# Editing a minibinder against a Rhynchospora kinase

The target was a leucine-rich repeat protein kinase family protein from Rhynchospora.

Target sequence: MVDKKQFSFADLKVITSDFSDHIGTGGFGNVYKGYLENGKEVAVKVRSESSSQGVKQFLNEVKSLSRIHHKNLVSLIGYCIDGNHIALVYECMQEGNLQYWLRGNASPLPWKERLRIVFESAQGLEYLHKMCNPPLIHRDVKANNILLTTNLEAKLSDFGLVRALTGTHVFTQGLDGTAGYLDPNFAYSMQLTEKSDVYSFGVVLLEIITGKPAILQGPEESQHLTDFVRQDLSKGNIESILDPNMGGQHNLNSIWKVADSALRCTNELPTGRPDMTAIVTELKESLDLEMSSNETGHVPSGDRSPYSDFSRTERSVDNVIYGGNEEVALTGGMRLSDYGPAVR

Starting binder sequence: LRRLTPEEIRAQIREYGSEEVRLSLAYNASALRRALLRLRAEQGSTPAIEEALAAVDAYERADLPLEEKLQRMQVLREQVRAIMEEGERRAAQ

Here is the predicted structure of the unmutated complex.
């Protein structure tokens, strides 16, 4: 028995205006925009009728999201199980997902904003690993599954693969997860742990630094982002790997700190990886370097006004670190319908 | 730990799609090779390591139906897992 609101299929027809606004395609269904009676914008993910395995993932997502509550995890408003109709109703996440902001024709995303997004995402993942009982493994951490509110607040999404950790690990035989983010130790061990999510998160950290995808396509061969970064960092040159489209100011020491965290997260051996509590702490320290650096740069002038700092937008986002208990709908893949490969 | 049945394999291909499964298999093959190369660098070559590296190479060259590639990946993963576990035991000595 789930404690979330049940919708009939007739309710969903009203909410979505007969599914008239298709905004994305997920792994096992289509996503439609809609409005609740109170005018709240929602995203409705509807299972494909031909997929019996999609039923299991939909039910697992409902079960998982009913047990959890955190400001950096997407909120499920309700669900529909009405005959053969299965759907999930989320808050609409107006600004799409992190992958779109990094590589999909979005406005430039400055380093401080990237860092805040992954710091908030890390807190959501820490909650799953440390504060859920039993601990939960997400199993599909990637930039596509980090969704953004209108204030660029980050929320982890897509809980269809979530597993409870009832021992030290979970055995799995399938190819679940996403190439480029999968823990390479899993390739032969077939074991998933919290450290598997840490690896995937480390790949996301490399993506925010470089702006590059997890797998780099070359003319004759592909290269994993971790190899690309390790090669250049071994030469002592972090500036050569920075995303040229970052815009704004950044503190190189802040970026080096995140790069170091990312390299430890992406250790091939799980025992060499930090836990998410350590990563949350390190990202906070990196974010503090960005705030301290900006303030130091403006202190010598007689002007103490915060308005003399062209980072005003970043200062706004700083004030929303703990977005509160508002209901925020999930729309990441939906905002990327034309540019996100997973959404299409 | 049991292997997926042919029916379960076909279900995965339907669920994820052919291209996504191909990418995942290529990614896994690369990860197996990397693990074997690391073990060889740390502990030296053995016949088992060289045989597994050759098996990964043959796997990557094979132009096989996707269902068969997925089935063969399971066998390959088991082979490599045994080698890596033996390597861990040696490192603990």
């Amino acid at each position: 028995m789930v404690d979330k609101k049940q919708f009939s299929f007739a309710d969903l027809k009203v909410i979505t205006s007969d599914f008239s606004d298709h905004i994305g395609t997920g792994g096992f269904g289509n996503v439609y925009k809609g409005y609740l009676e109170n005018g709240k914008e929602v995203a409705v993910k509807v299972r494909s009728e031909s997929s019996s395995q999609g039923v299991k993932q939909f039910l697992n997502e409902v079960k998982s999201l009913s047990r959890i509550h955190h400001k950096n995890l997407v909120s499920l408003i309700g669900y529909c199980i009405d005959g053969n109709h299965i759907a999930l109703v989320y808050e609409c996440m107006q600004e799409g997902n992190l992958q779109y902001w990094l590589r999909g024709n979005a406005s430039p995303l400055p380093w401080k904003e990237r860092l805040r997004i992954v710091f908030e995402s890390a807190q959501g993942l820490e909650y799953l690993h440390k504060m859920c009982n039993p601990p939960l493994i997400h199993r599909d951490v990637k930039a596509n599954n980090i969704l953004l509110t209108t204030n660029l607040e980050a929320k982890l999404s897509d809980f269809g693969l979530v597993r409870a950790l009832t021992g030290t690990h979970v055995f799995t035989q399938g190819l679940d997860g996403t190439a480029g983010y999968l823990d390479p130790n899993f390739a032969y061990s077939m074991q998933l742990t919290e450290k598997s999510d840490v690896y995937s998160f480390g790949v996301v950290l490399l993506e925010i630094i470089t702006g590059k995808p997890a797998i780099l396509q070359g003319p004759e061969e592909s290269q994993h982002l971790t190899d690309f970064v390790r090669q250049d960092l071994s030469k002592g040159n972090i500036e050569s790997i920075l995303d040229p489209n970052m815009g704004g100011q950044h503190n190189l020491n802040s970026i080096w700190k995140v790069a170091d965290s990312a390299l430890r997260c992406t250790n091939e051996l799980p025992t060499g990886r930090p836990d998410m509590t350590a990563i949350v702490t390190e990202l906070k320290e990196s974010l503090d370097l960005e705030m301290s650096s900006n303030e130091t740069g403006h202190v010598p002038s007689g002007d103490r006004s915060p308005y003399s700092d062209f980072s005003r937008t970043e200062r706004s986002v700083d004030n929303v670190i703990y977005g509160g208990n508002e209901e925020v709908a999930l729309t990441g893949g939906m905002r990327l319908s034309d540019y996100g490969p997973a959404v299409r | 730990l049991r292997r997926l049945t042919p029916e379960e394999i076909r279900a995965q291909i339907r669920e994820y799609g052919s291209e996504e499964v191909r990418l995942s298999l290529a990614y896994n093959a690369s990860a197996l090779r990397r693990a074997l190369l690391r073990l060889r660098a740390e502990q030296g070559s053995t016949p088992a390591i060289e045989e597994a590296l050759a098996a990964v190479d043959a796997y990557e060259r094979a132009d096989l139906p996707l269902e068969e590639k997925l089935q063969r990946m399971q066998v390959l993963r088991e082979q490599v897992r045994a080698i890596m576990e033996e390597g861990e035991r040696r490192a603990a000595q």

All structures and binding effects here are model predictions, not experimental findings.

## 1. R77W

The predicted effect of R77W was much weaker binding. On binder helix 4, R77 had hydrogen-bonded to the backbone of target Q173, F186 and A187 and rested against M190. Tryptophan cannot reproduce arginine's fan of hydrogen-bond donors, a plausible cause, although the variant could not be placed reliably on the target. The starting binder remained the working design.

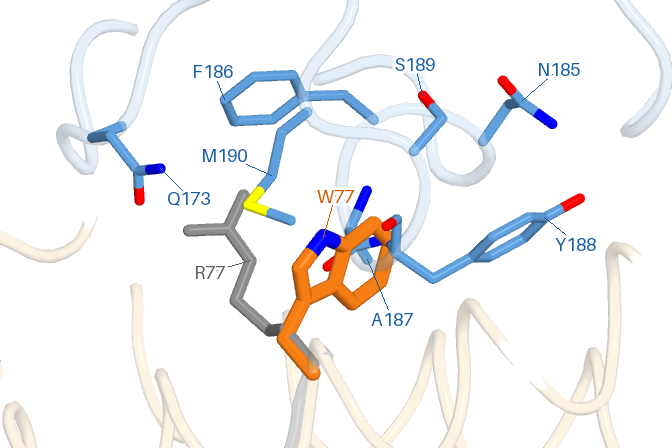
R77W laid onto the earlier design's pose, with the old side chain gray, the new one orange, and target Q173 and N185 through M190 blue. Only one of the repeated predictions is pictured each time, with dashes for its possible hydrogen bonds; some don't hold up in repeat predictions, and the text doesn't count them.

## 2. L25N

In mutant L25N, predicted target binding was diminished. L25, on binder helix 2, had only grazed target L175, but asparagine held no lasting contact at all. Binder L70 also lost L175, and binder E15 lost its hydrogen bond to target Q57. A polar residue may have disturbed the nonpolar surface that received L175. The leucine stayed.

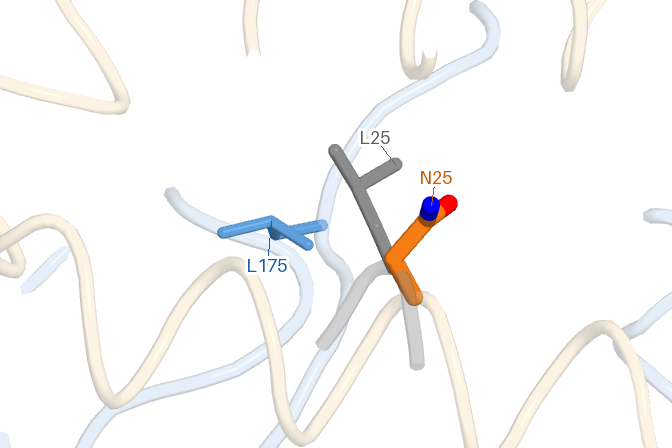
L25N with target L175.

## 3. R34S and R77K

Versus the working design, R34S with R77K was predicted to bind far worse. On binder helix 2, serine gave up R34's salt bridges to target D227 and E268. Lysine at 77 paired with target D176 and still met A187, but lacked arginine's backbone hydrogen bonds, and the binder shifted. Either loss could have been costly, and the design did not separate them. Both edits were dropped.

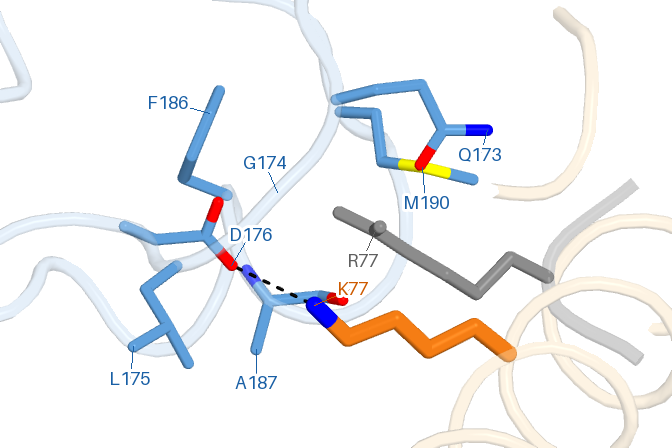
R77K with target Q173, D176, F186, A187 and M190.

## 4. V80T

The expected effect of V80T was neither stronger nor weaker binding. On binder helix 4, valine and the similarly shaped threonine both lay against target Y188, so the added hydroxyl seemed tolerated. Binder E15 again lost its bond to target Q57, this time without evident cost. V80 was retained.

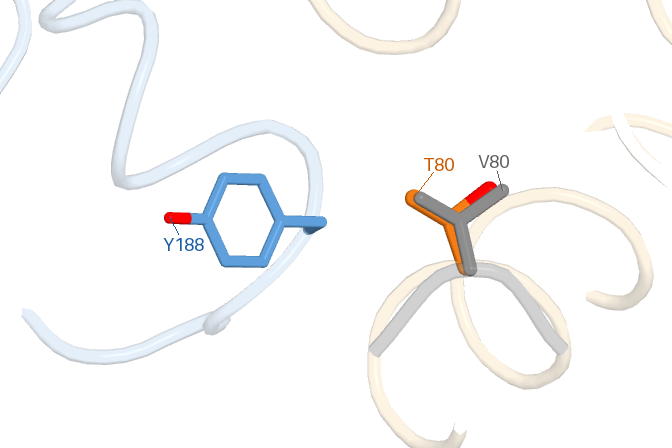
V80T with target Y188.

## 5. N28F

Mutant N28F showed enhanced binding in the prediction. On binder helix 2, asparagine had scarcely reached target L175 and A187. Phenylalanine settled against both, and against L182 and F186, suggesting that its ring filled a hydrophobic hollow that the small amide had left open. Elsewhere, binder E15 traded its bond to target Q57 for contact with the target's own F28. N28F entered the working design.

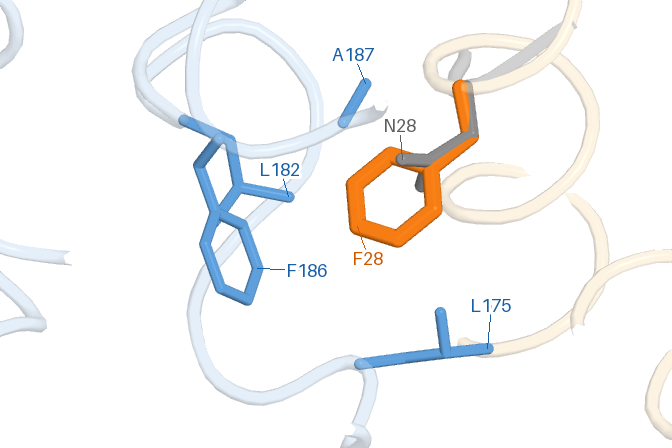
N28F with target L175, L182, F186 and A187.

## 6. L23R

Against the new working design, L23R was predicted to bind equally well. Leucine and arginine at this helix 2 position both just skimmed target A179, so the side chain probably contributed little to the interface. Binder E15 slipped away from target F28. The edit was not kept.

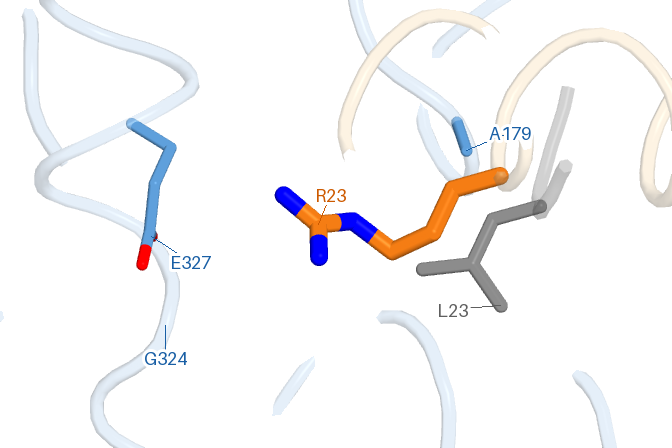
L23R with target A179, G324 and E327.

## 7. L1P

The modelled effect of L1P was to leave binding about where it was. In the binder's opening loop, leucine had touched target F171, T172, Q173 and M190, and proline held all but T172. Binder Q12 gained a hydrogen bond to the backbone of target L175, while binder Y27 lost target A179. The compact ring seemed an adequate substitute, but the working design kept L1.

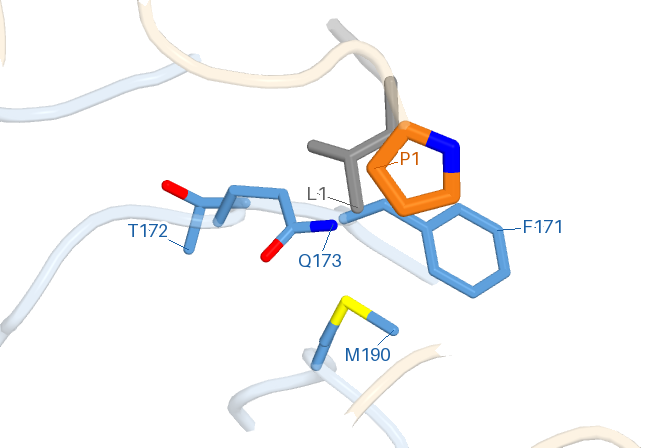
L1P with target F171, T172, Q173 and M190.

## 8. L1P and L23R

In the double mutant L1P and L23R, predicted binding was preserved. Proline now reached all of leucine's partners, R23 again only brushed target A179, and binder L4 lost contact with target Q173. Edits that had been neutral separately were neutral together, and the working design was unchanged.

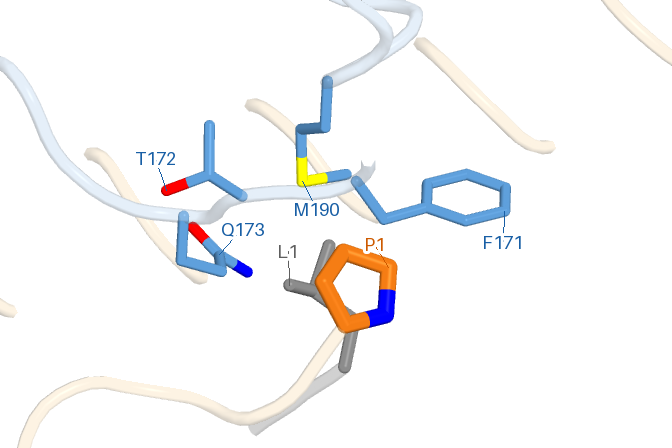
L1P in the double mutant, with target F171, T172, Q173 and M190.

## 9. Q71M

Compared with the working design, Q71M was computed to bind about as well. Neither glutamine nor methionine at this helix 4 position engaged the target consistently. The binder shifted, its S24 meeting target L175 and its E15 leaving target F28, with no apparent net benefit. Q71 stayed.

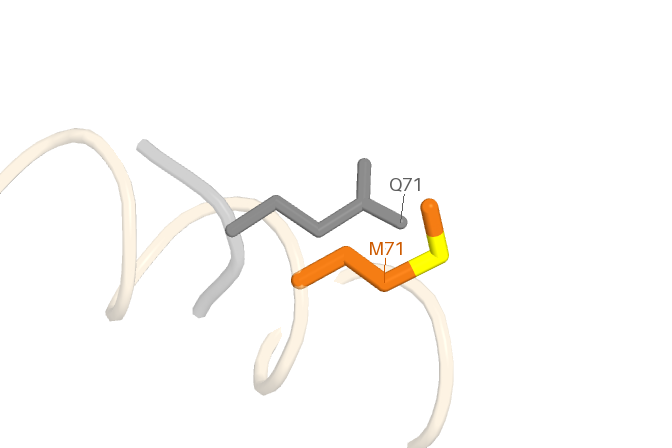
Q71M, with no target residue near enough to draw.

## 10. R77F and E78I

The predicted effect of R77F with E78I was far weaker binding. On helix 4, phenylalanine removed the donors with which R77 had held the target backbone, while isoleucine replaced a glutamate at the fringe of target Q173 and M190. No dependable bound arrangement emerged, leaving the new contacts unknown. The resemblance to R77W pointed to the lost arginine, though E78I could have contributed. Both edits were discarded.

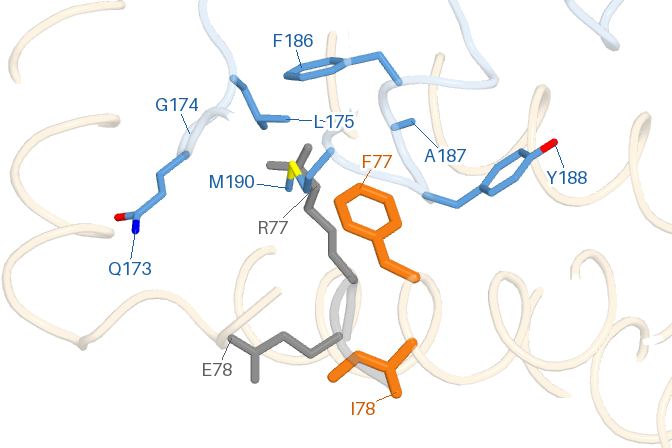
R77F and E78I with target Q173 through L175, F186 through Y188, and M190.

## 11. E15Y

Mutant E15Y preserved the modelled binding. On binder helix 1, tyrosine leaned on target F28 as glutamate had. Elsewhere, binder Y27 lost target A179, binder L70 lost target L175, and binder R34 lost its salt bridge to target D227. The contacts did not explain why these losses were tolerated. E15 was retained.

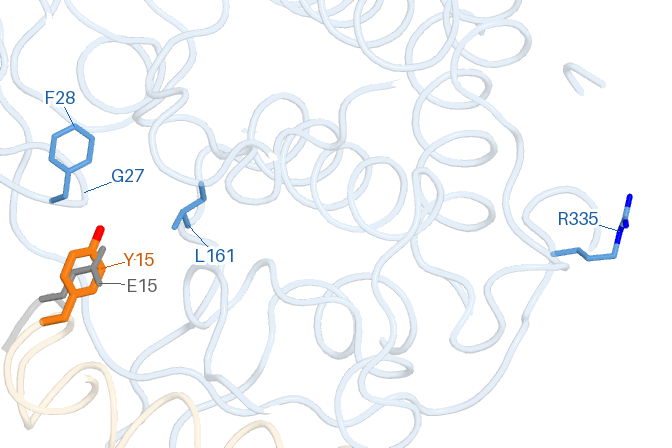
E15Y with target G27, F28, L161 and R335.

## 12. Q12F and L25F

Versus the working design, Q12F with L25F was expected to bind far worse. On helix 1, Q12 had lightly touched target G174, L175 and D176, and phenylalanine sat against L175. Binder L25, by now in firm contact with L175, lost it on becoming phenylalanine. Binder L70 also left L175, while S24 gained it. The rings may have crowded the fit around this target leucine, but neither was tested alone. Neither was kept.

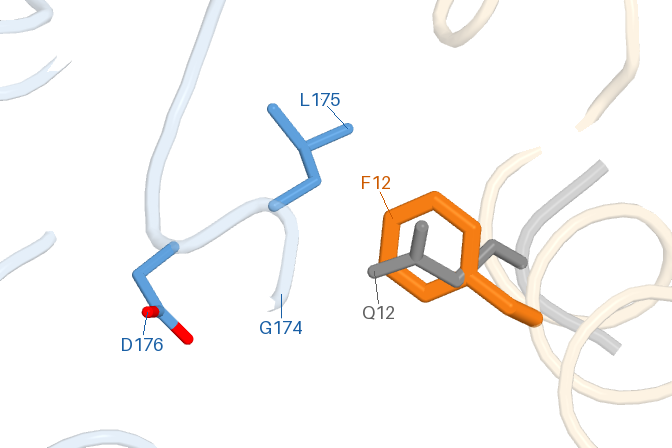
Q12F with target G174, L175 and D176.

## 13. Y16R

The computed effect of Y16R was neither a gain nor a loss in binding. On binder helix 1, tyrosine had hydrogen-bonded to target D176 and touched R335. Arginine instead bonded to the backbone of target L175 and G177 and lay along L175, apparently an even exchange. Y16 stayed.

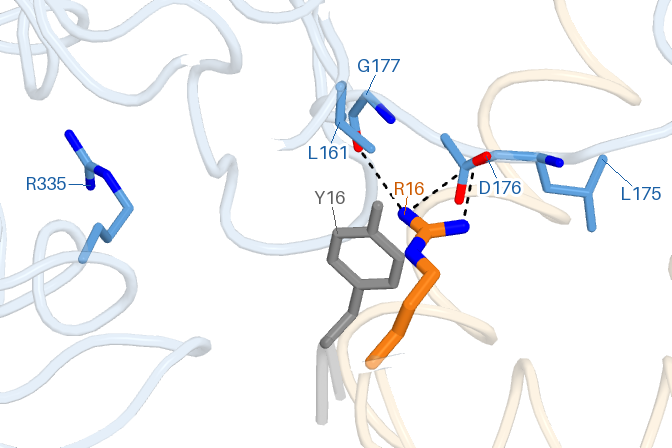
Y16R with target L161, L175, D176, G177 and R335.

## 14. L1P and L70Y

In the mutant carrying L1P and L70Y, predicted binding was enhanced. On helix 4, tyrosine preserved leucine's contact with target L175 and added a hydrogen bond to its backbone. Proline held target T172 and M190 but gave up F171 and Q173. Because L1P alone had been neutral, the gain probably came from L70Y, at least in the presence of proline. Both edits entered the working design.

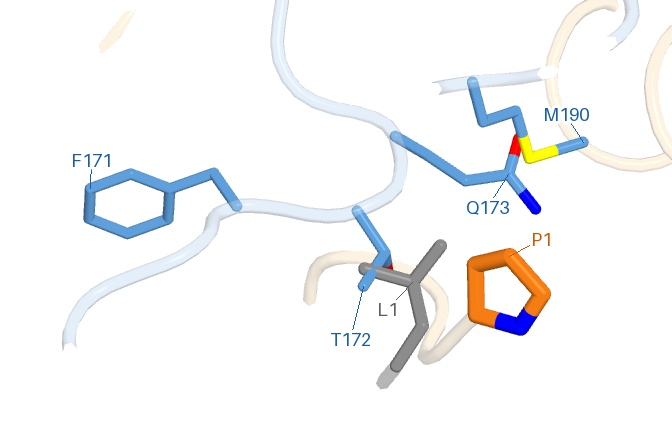
L1P with target residues F171, T172, Q173 and M190.

## 15. Q12K and S30E

Against this working design, Q12K with S30E was predicted to bind equally well. Lysine exchanged Q12's hydrogen bond to the backbone of target L175 for a salt bridge with D176, perhaps a balanced trade. On helix 2, glutamate only grazed target H224, as serine had. The binder shifted, and neither edit was adopted.

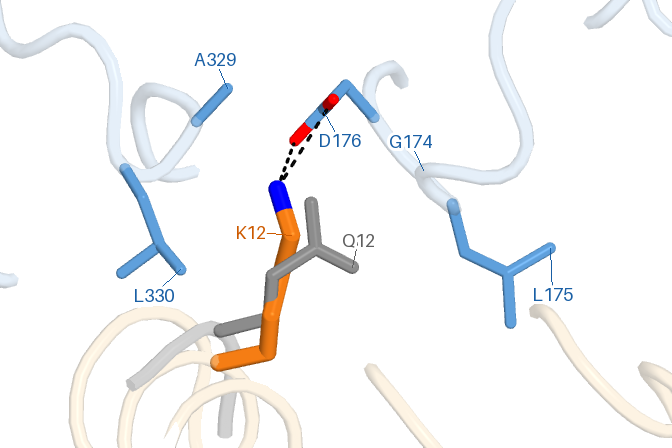
Q12K with target G174, L175, D176, A329 and L330.

## The best design and what the predictions favor

Design 14, carrying L1P, N28F and L70Y, was the best overall. It was predicted to bind better than the starting binder, with a confidently modelled interface.

Final binder sequence: PRRLTPEEIRAQIREYGSEEVRLSLAYFASALRRALLRLRAEQGSTPAIEEALAAVDAYERADLPLEEKYQRMQVLREQVRAIMEEGERRAAQ

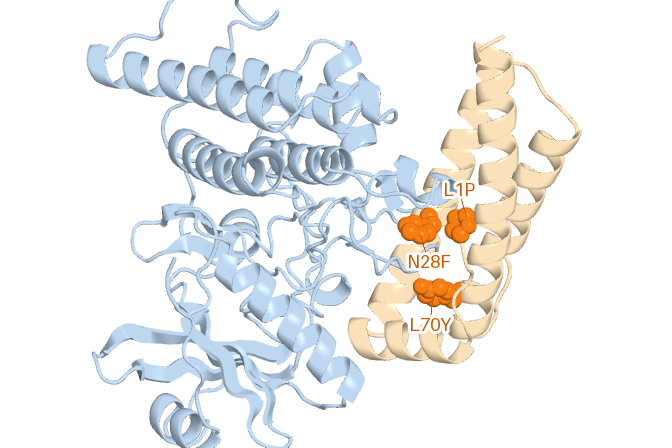
The final complex, with the target pale blue, the binder pale orange, and the side chains changed by L1P, N28F and L70Y as orange spheres.

The predictions favor a binder that combines nonpolar packing with hydrogen bonds to the target backbone. They prefer phenylalanine at binder position 28, among target L175, L182, F186 and A187. Around L175 they also favor leucine at binder position 25 and tyrosine at 70, which supplies both a ring and a hydrogen bond. Position 77 appears to need arginine to reach the backbone of target Q173, F186 and A187: every design that replaced it fared far worse, though only R77W did so alone.

Other contacts persisted but were less well tested. Binder Y27 lay against target L182 and H224, binder L32, A35, V80, R81 and M84 surrounded target Y188, and binder R34 and R38 offered positive charge to target E268. The edits tried singly at binder positions 1, 15, 16, 23, 71 and 80 made little difference. The predictions argue against replacing R77 or putting asparagine at 25, and against the pairs R34S with R77K and Q12F with L25F.